# Mutating a nanobody against a bacterial GIY-YIG domain-containing protein

Target, a GIY-YIG domain-containing protein (possibly one domain of it): MAATCTWTGKSGLEYQYAIAKLPSSFTPGKGNYVYAKPGSPGKWIPVYIGEGELNDRADTSKHQQGVCIEERGATHFHWHARNGASRDDRRTEEQDLLGNYTNAYFPQGCNR

Starting nanobody (VHH): EVQLVESGGGLVQAGGSLRLSCVASGISLKSRLLAWYRQPPGNERDWVATIYDDRIKYADSVKGRFTVSRDNAKNTLYLQMNSLEPEDTATYYCWDVLLKIWGQGTLVTVSS

The predicted pose of the binder on its target:
Amino acid sequence: MAATCTWTGKSGLEYQYAIAKLPSSFTPGKGNYVYAKPGSPGKWIPVYIGEGELNDRADTSKHQQGVCIEERGATHFHWHARNGASRDDRRTEEQDLLGNYTNAYFPQGCNR
Amino acid sequence: EVQLVESGGGLVQAGGSLRLSCVASGISLKSRLLAWYRQPPGNERDWVATIYDDRIKYADSVKGRFTVSRDNAKNTLYLQMNSLEPEDTATYYCWDVLLKIWGQGTLVTVSS
């Protein structure tokens, strides 16, 4: 079983994410993701929270915030495959997480 | 123009019940991530309950007493509040996570 962690939305809903150490590659597919770095023991600090094509989004050279993500020291890519979800569903999860993890926004993180 | 309008608040004695409504216009509430929050006098808004498709979650302080539901035909989110206690006194808001919109709130006052 691959390592996982839980991210909690502002809504109180919990979302299970798989953990991949960077660099990582993916097969084509849509999902939600968090670029993260280690915080306190057992905790993660979000650097960027997003949704989209995971194989593109996991590559910082293709990511619109890739320079910021590298500068903020992301070491891991947490991901949640959403192949059957609409873009609205993926954006809902993204906004739910952003509502709870305001440190994902600039200047601590890279969300704008 | 999308709007959420809460209603059903009022004065009720401890142990009583109220049902709050949140009526949406300009958007369908079907399958959306919707939440109830409350703001006690002089305090921050606290999460109360969430509904997203078949997922429902409640804050520990209201479990067993409050029930959230959605009526798609009436485009309305409900919060049924039973066994009310004075600490439930607050302005209650509905929230759409994706659109980041609140209603105007409805005041619930629970007297001893």
């Amino acid at each position: 079983m691959a390592a996982t962690c839980t991210w909690t939305g502002k809504s109180g809903l919990e979302y299970q994410y798989a953990i991949a150490k960077l660099p990582s590659s993916f097969t084509p597919g849509k999902g939600n993701y968090v670029y993260a770095k280690p915080g306190s023991p057992g905790k993660w600090i979000p650097v960027y929270i997003g949704e989209g094509e995971l194989n593109d989004r996991a590559d910082t050279s293709k990511h619109q915030q890739g320079v910021c993500i590298e500068e903020r020291g992301a070491t891991h890519f947490h991901w949640h495959a959403r192949n059957g979800a609409s873009r609205d569903d993926r954006r809902t999860e993204e906004q739910d997480l952003l509502g709870n993890y305001t440190n994902a926004y600039f200047p601590q993180g890279c969300n704008r | 123009e999308v709007q959420l309008v809460e209603s059903g608040g009022g004065l009720v004695q401890a142990g009583g019940s109220l049902r709050l409504s949140c009526v949406a216009s300009g958007i369908s509430l079907k399958s959306r991530l919707l939440a109830w929050y409350r703001q006690p006098p002089g305090n921050e808004r606290d999460w109360v309950a969430t509904i997203y498709d078949d997922r429902i979650k409640y804050a520990d302080s209201v479990k067993g007493r409050f029930t959230v539901s959605r009526d798609n035909a009436k485009n309305t989110l409900y919060l049924q509040m039973n066994s009310l206690e004075p600490e439930d006194t607050a302005t209650y808001y509905c929230w759409d996570v994706l659109l980041k919109i609140w209603g105007q709130g409805t005041l619930v006052t629970v007297s001893s």

The target site has two parts: a loop and strand running from Lys10 to Tyr15, and a helical face made of Asp88, Asp89, Arg91, Thr92, Glu93, Gln95 and Asp96. The nanobody's framework and CDR2 hydrogen-bond to the backbone of the first, while CDR3 rests on the second. Numbering is sequential along each chain and follows no antibody scheme.

All structures and changes in binding here are computational predictions, and none has been checked by experiment. Each trial mutates the best design so far, called the parent sequence, and is compared with it.

## Trial 1: K57T

K57T, in CDR2, is expected to hurt binding badly. Binder Lys57 forms a salt bridge with target Glu14, hydrogen-bonds to the Gly12 backbone and lies against Gly12 and Leu13. With threonine, the nanobody cannot be placed reliably, possibly because a short, neutral side chain lacks the reach and charge to pair with Glu14.

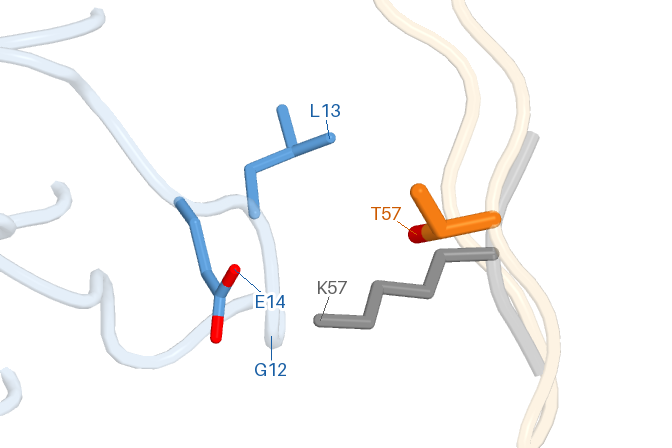
K57T beside target Gly12, Leu13 and Glu14, with the old side chain gray, the new one orange and target residues blue. Dashes in these pictures mark polar contacts in a single prediction; the text follows the consensus of the predictions, so the two can differ.

## Trial 2: Y52L

Y52L, also in CDR2, gives a large predicted loss. Binder Tyr52 spans both parts of the site, touching target Leu13 and Thr92 and hydrogen-bonding to Asp89. Leucine has neither the ring nor the hydroxyl, which may be why this variant yields no dependable complex.

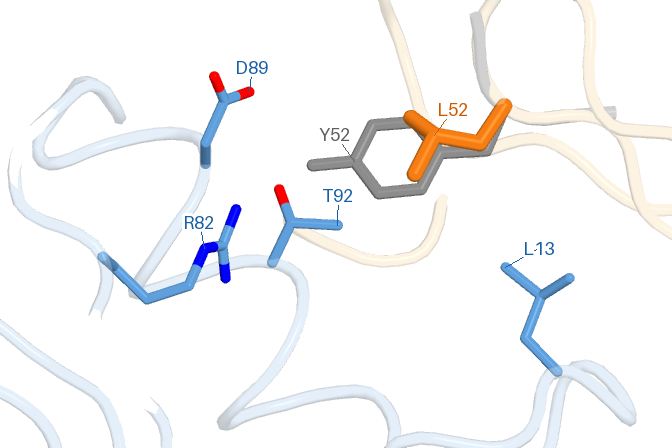
Y52L laid onto the parent's pose, with target Leu13, Arg82, Asp89 and Thr92.

## Trial 3: L33A

The CDR1 mutation L33A is expected to help. Binder Leu33 contacts target Ser11, Leu13, Thr92 and Asp96, whereas alanine only grazes Thr92. Meanwhile, binder Val97 gains a contact with Thr92, so removing bulk may let CDR3 settle against the helix. L33A joins the parent sequence.

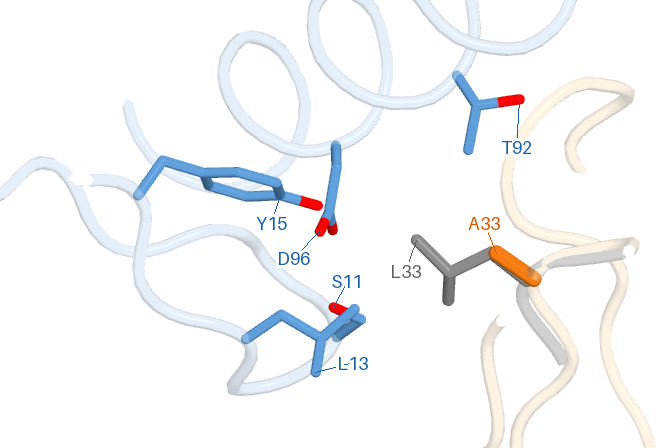
L33A among target Ser11, Leu13, Tyr15, Thr92 and Asp96.

## Trial 4: K57S

K57S brings a large predicted loss. Where lysine engages target Gly12, Leu13 and Glu14, serine leaves the binding mode uncertain. As with threonine, a small hydroxyl side chain seems a poor substitute for a long, positively charged one.

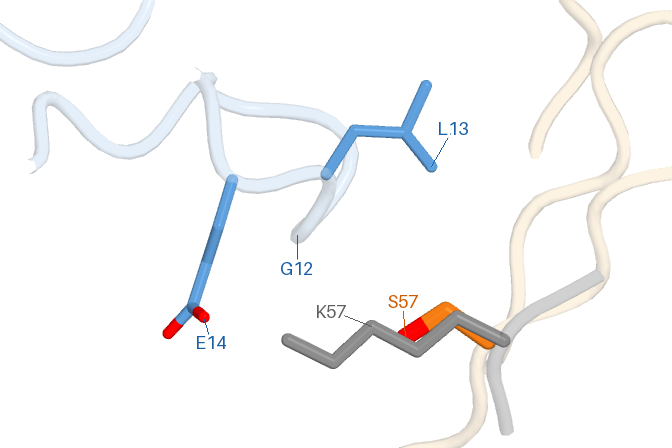
K57S next to target Gly12, Leu13 and Glu14.

## Trial 5: L98F

In CDR3, L98F is expected to hurt considerably. Binder Leu98 sits against Asp88, Arg91 and Thr92 on the target helix. The phenylalanine variant has no trustworthy placement. It keeps the hydrophobic character, so the trouble may be fitting a larger, rigid ring.

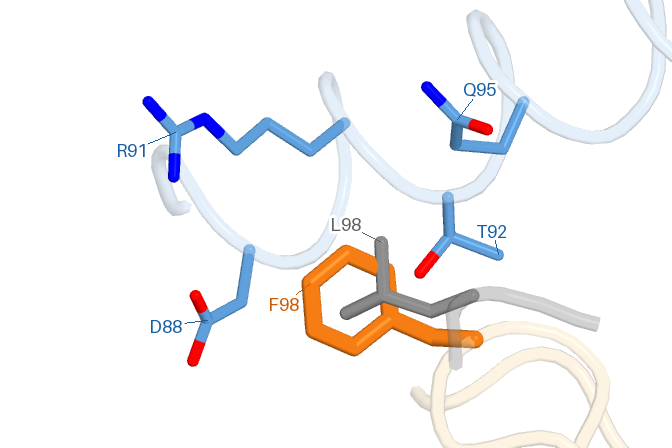
L98F facing target Asp88, Arg91, Thr92 and Gln95.

## Trial 6: Y52P

A large predicted loss follows from Y52P. The mutation removes the side chain that reaches target Leu13, Asp89 and Thr92, and no clear docking emerges. Proline also restricts the backbone and could distort CDR2.

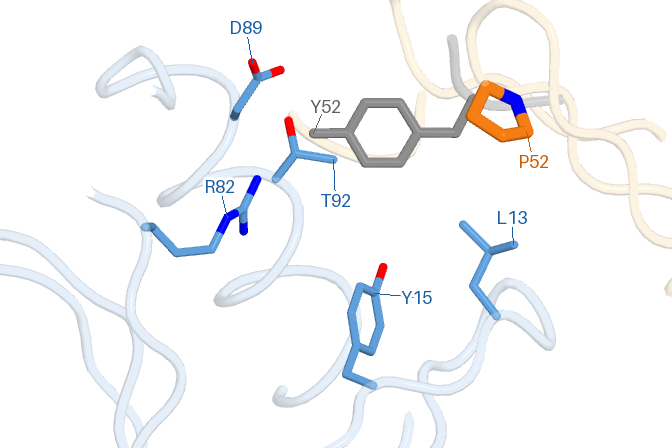
Y52P superimposed on the parent's pose, with target Leu13, Tyr15, Arg82, Asp89 and Thr92.

## Trial 7: L98R

L98R is expected to hurt severely. Leucine's contacts with target Asp88, Arg91 and Thr92 give way to an unresolved interface. Arginine might seem a match for Asp88, but its length, or a positive charge near Arg91, may outweigh that attraction.

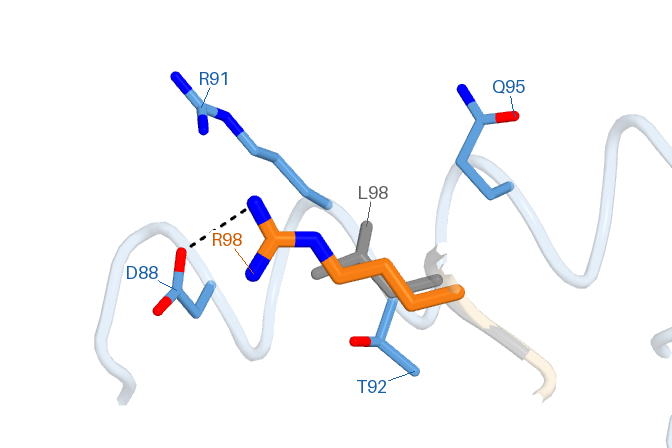
L98R alongside target Asp88, Arg91, Thr92 and Gln95.

## Trial 8: R55N

For R55N, in CDR2, the predicted loss is large. In this parent, binder Arg55 only brushes target Leu13, Glu14 and Tyr15, and the variant's position is uncertain, so the contacts explain little. Arg55 does hydrogen-bond to the Glu14 backbone in the starting complex, hinting that its reach matters.

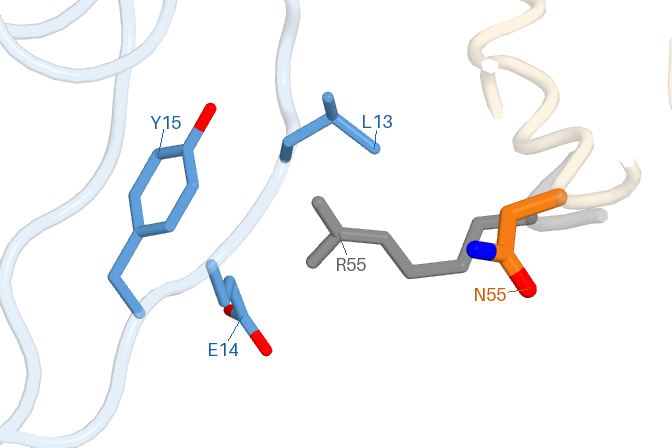
R55N near target Leu13, Glu14 and Tyr15.

## Trial 9: Y52W

Y52W gives a predicted gain. Tryptophan gives up tyrosine's hydrogen bond to target Asp89 but still touches that residue, keeps Leu13 and Thr92, and adds Tyr15. A broad aromatic surface between strand and helix appears to be worth more than the hydroxyl. Y52W is carried forward with L33A.

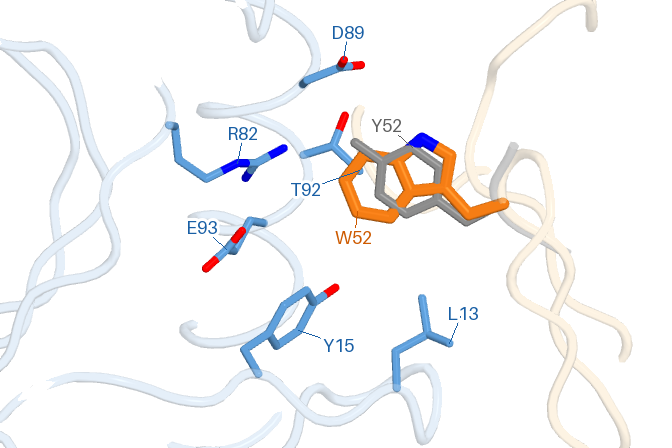
Y52W with target Leu13, Tyr15, Arg82, Asp89, Thr92 and Glu93.

## Trial 10: W52M

W52M is expected to hurt a great deal. The indole covers target Leu13, Tyr15, Asp89 and Thr92, while methionine produces no convincing bound arrangement. Together with Y52L, this suggests that the position needs a flat ring as well as hydrophobicity.

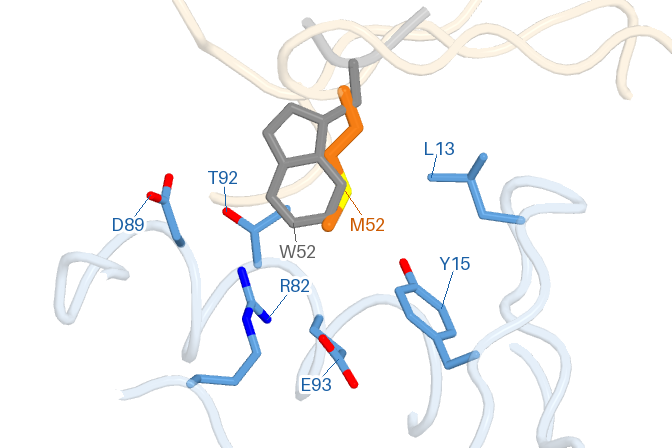
W52M amid target Leu13, Tyr15, Arg82, Asp89, Thr92 and Glu93.

## Trial 11: L98F

L98F, now in a parent sequence carrying Trp52, again gives a large predicted loss. Leucine still meets target Asp88, Arg91 and Thr92, and the phenylalanine variant still cannot be positioned with confidence. The change in CDR2 apparently does nothing to accommodate a ring here.

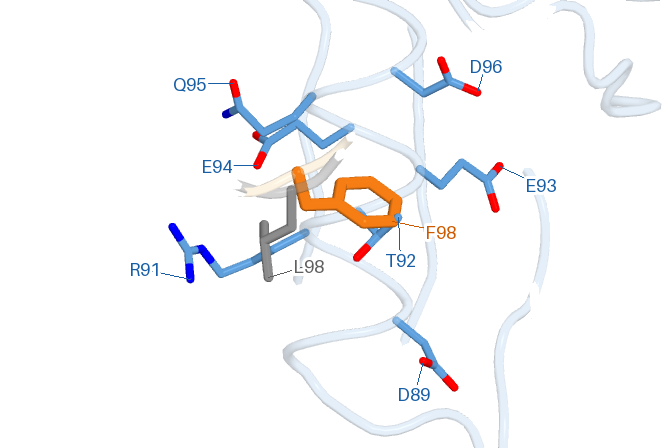
L98F laid onto the parent's pose, with target Asp89 and Arg91 through Asp96.

## Trial 12: T50L

The CDR2 mutation T50L is expected to hurt sharply. Binder Thr50 hydrogen-bonds to the backbone of target Ser11 and nestles against Ser11 and Leu13. The variant's geometry is uncertain, but a leucine side chain cannot make that bond and may crowd the target loop.

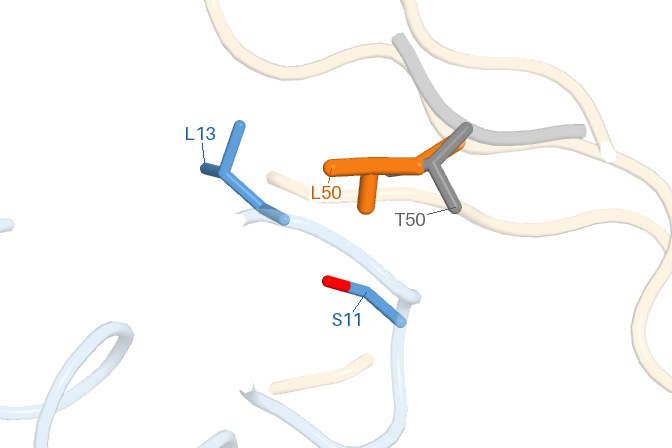
T50L beside target Ser11 and Leu13.

## Trial 13: S31P

S31P, in CDR1, brings a predicted loss, though a smaller one than the earlier losses. Binder Ser31 makes only glancing contact with target Asp89, and proline has no consistent partner. The contacts say little here, although proline could be altering the loop's shape.

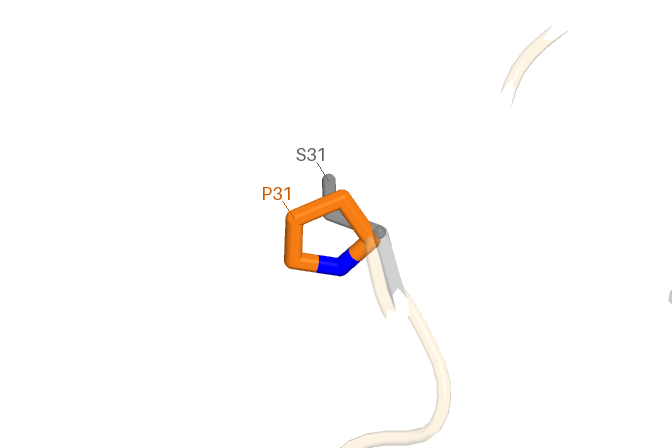
S31P, with no target residue close enough to be drawn.

## Trial 14: K100N

K100N, in CDR3, is expected to help. Binder Lys100 touches and hydrogen-bonds to target Gln95, while asparagine makes no lasting target contact. Elsewhere, binder Trp95 gains contact with target Ser11, and binder Trp102 with target Lys10. The benefit may therefore be indirect, through a shift that brings both rings onto the target loop. K100N enters the parent sequence.

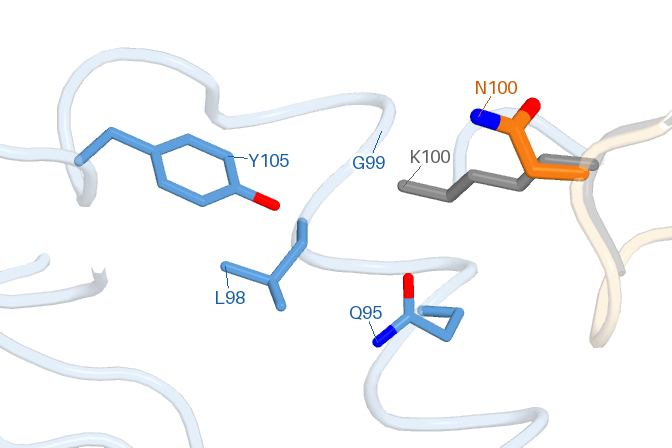
K100N with the target's Gln95, Leu98, Gly99 and Tyr105.

## Trial 15: L98A

L98A results in a large predicted loss. Alanine retains the contact with target Thr92 but loses those with Asp88 and Arg91. A methyl group is probably too small to cover this part of the helix.

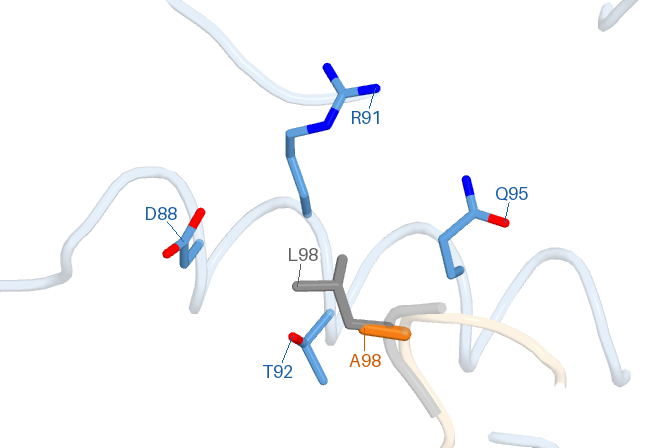
L98A opposite target Asp88, Arg91, Thr92 and Gln95.

## Trial 16: L98N

L98N is expected to hurt heavily. Asparagine touches target Thr92 and hydrogen-bonds to both it and the Asp88 backbone, but loses leucine's packing against Asp88 and Arg91. The two side chains are similar in shape, so the new bonds may not repay the cost of stripping water from an amide and giving up nonpolar contact.

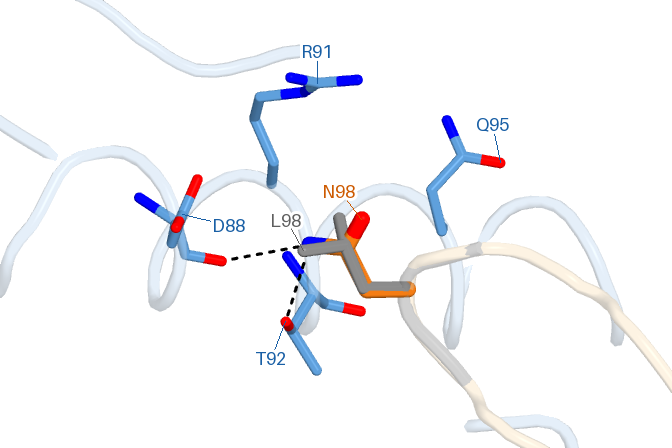
L98N next to target Asp88, Arg91, Thr92 and Gln95.

## What this target wants from a binder

The best design combines L33A, Y52W and K100N, for a large predicted gain over the start.

Final sequence: EVQLVESGGGLVQAGGSLRLSCVASGISLKSRALAWYRQPPGNERDWVATIWDDRIKYADSVKGRFTVSRDNAKNTLYLQMNSLEPEDTATYYCWDVLLNIWGQGTLVTVSS

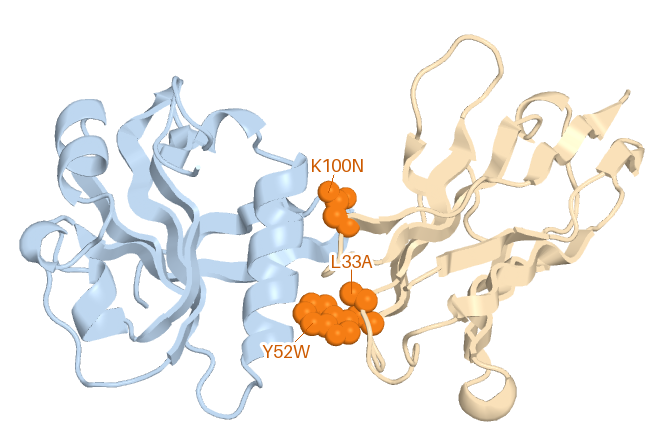
The whole final complex, with the target pale blue, the binder pale orange and the side chains changed by L33A, Y52W and K100N as orange spheres.

The predictions favor a binder that hydrogen-bonds along the backbone of the target's loop and strand. Binder Tyr37 pairs with target Lys10, Trp47 and Thr50 with Ser11, Lys57 with Gly12, and Arg55 with Glu14. Small, polar Thr50 and long, basic Arg55 and Lys57 are preferred over the replacements tried, with Lys57 also supplying a salt bridge to Glu14. Positions 37 and 47 remain untested.

At binder position 52, the predictions favor a large aromatic bridging strand and helix, with tryptophan ahead of tyrosine. At 98 they favor leucine, a medium-sized aliphatic side chain that lies on the helix beside Val97. The smaller Ala33 and Asn100 are favored despite giving up contacts of their own, perhaps because they let Trp95, Val97 and Trp102 sit closer to the target.

The changes to avoid, all expected to hurt binding, are short neutral residues at 55 or 57, nonaromatic residues at 52, leucine at 50, proline at 31, and a bulkier, much smaller or polar residue at 98.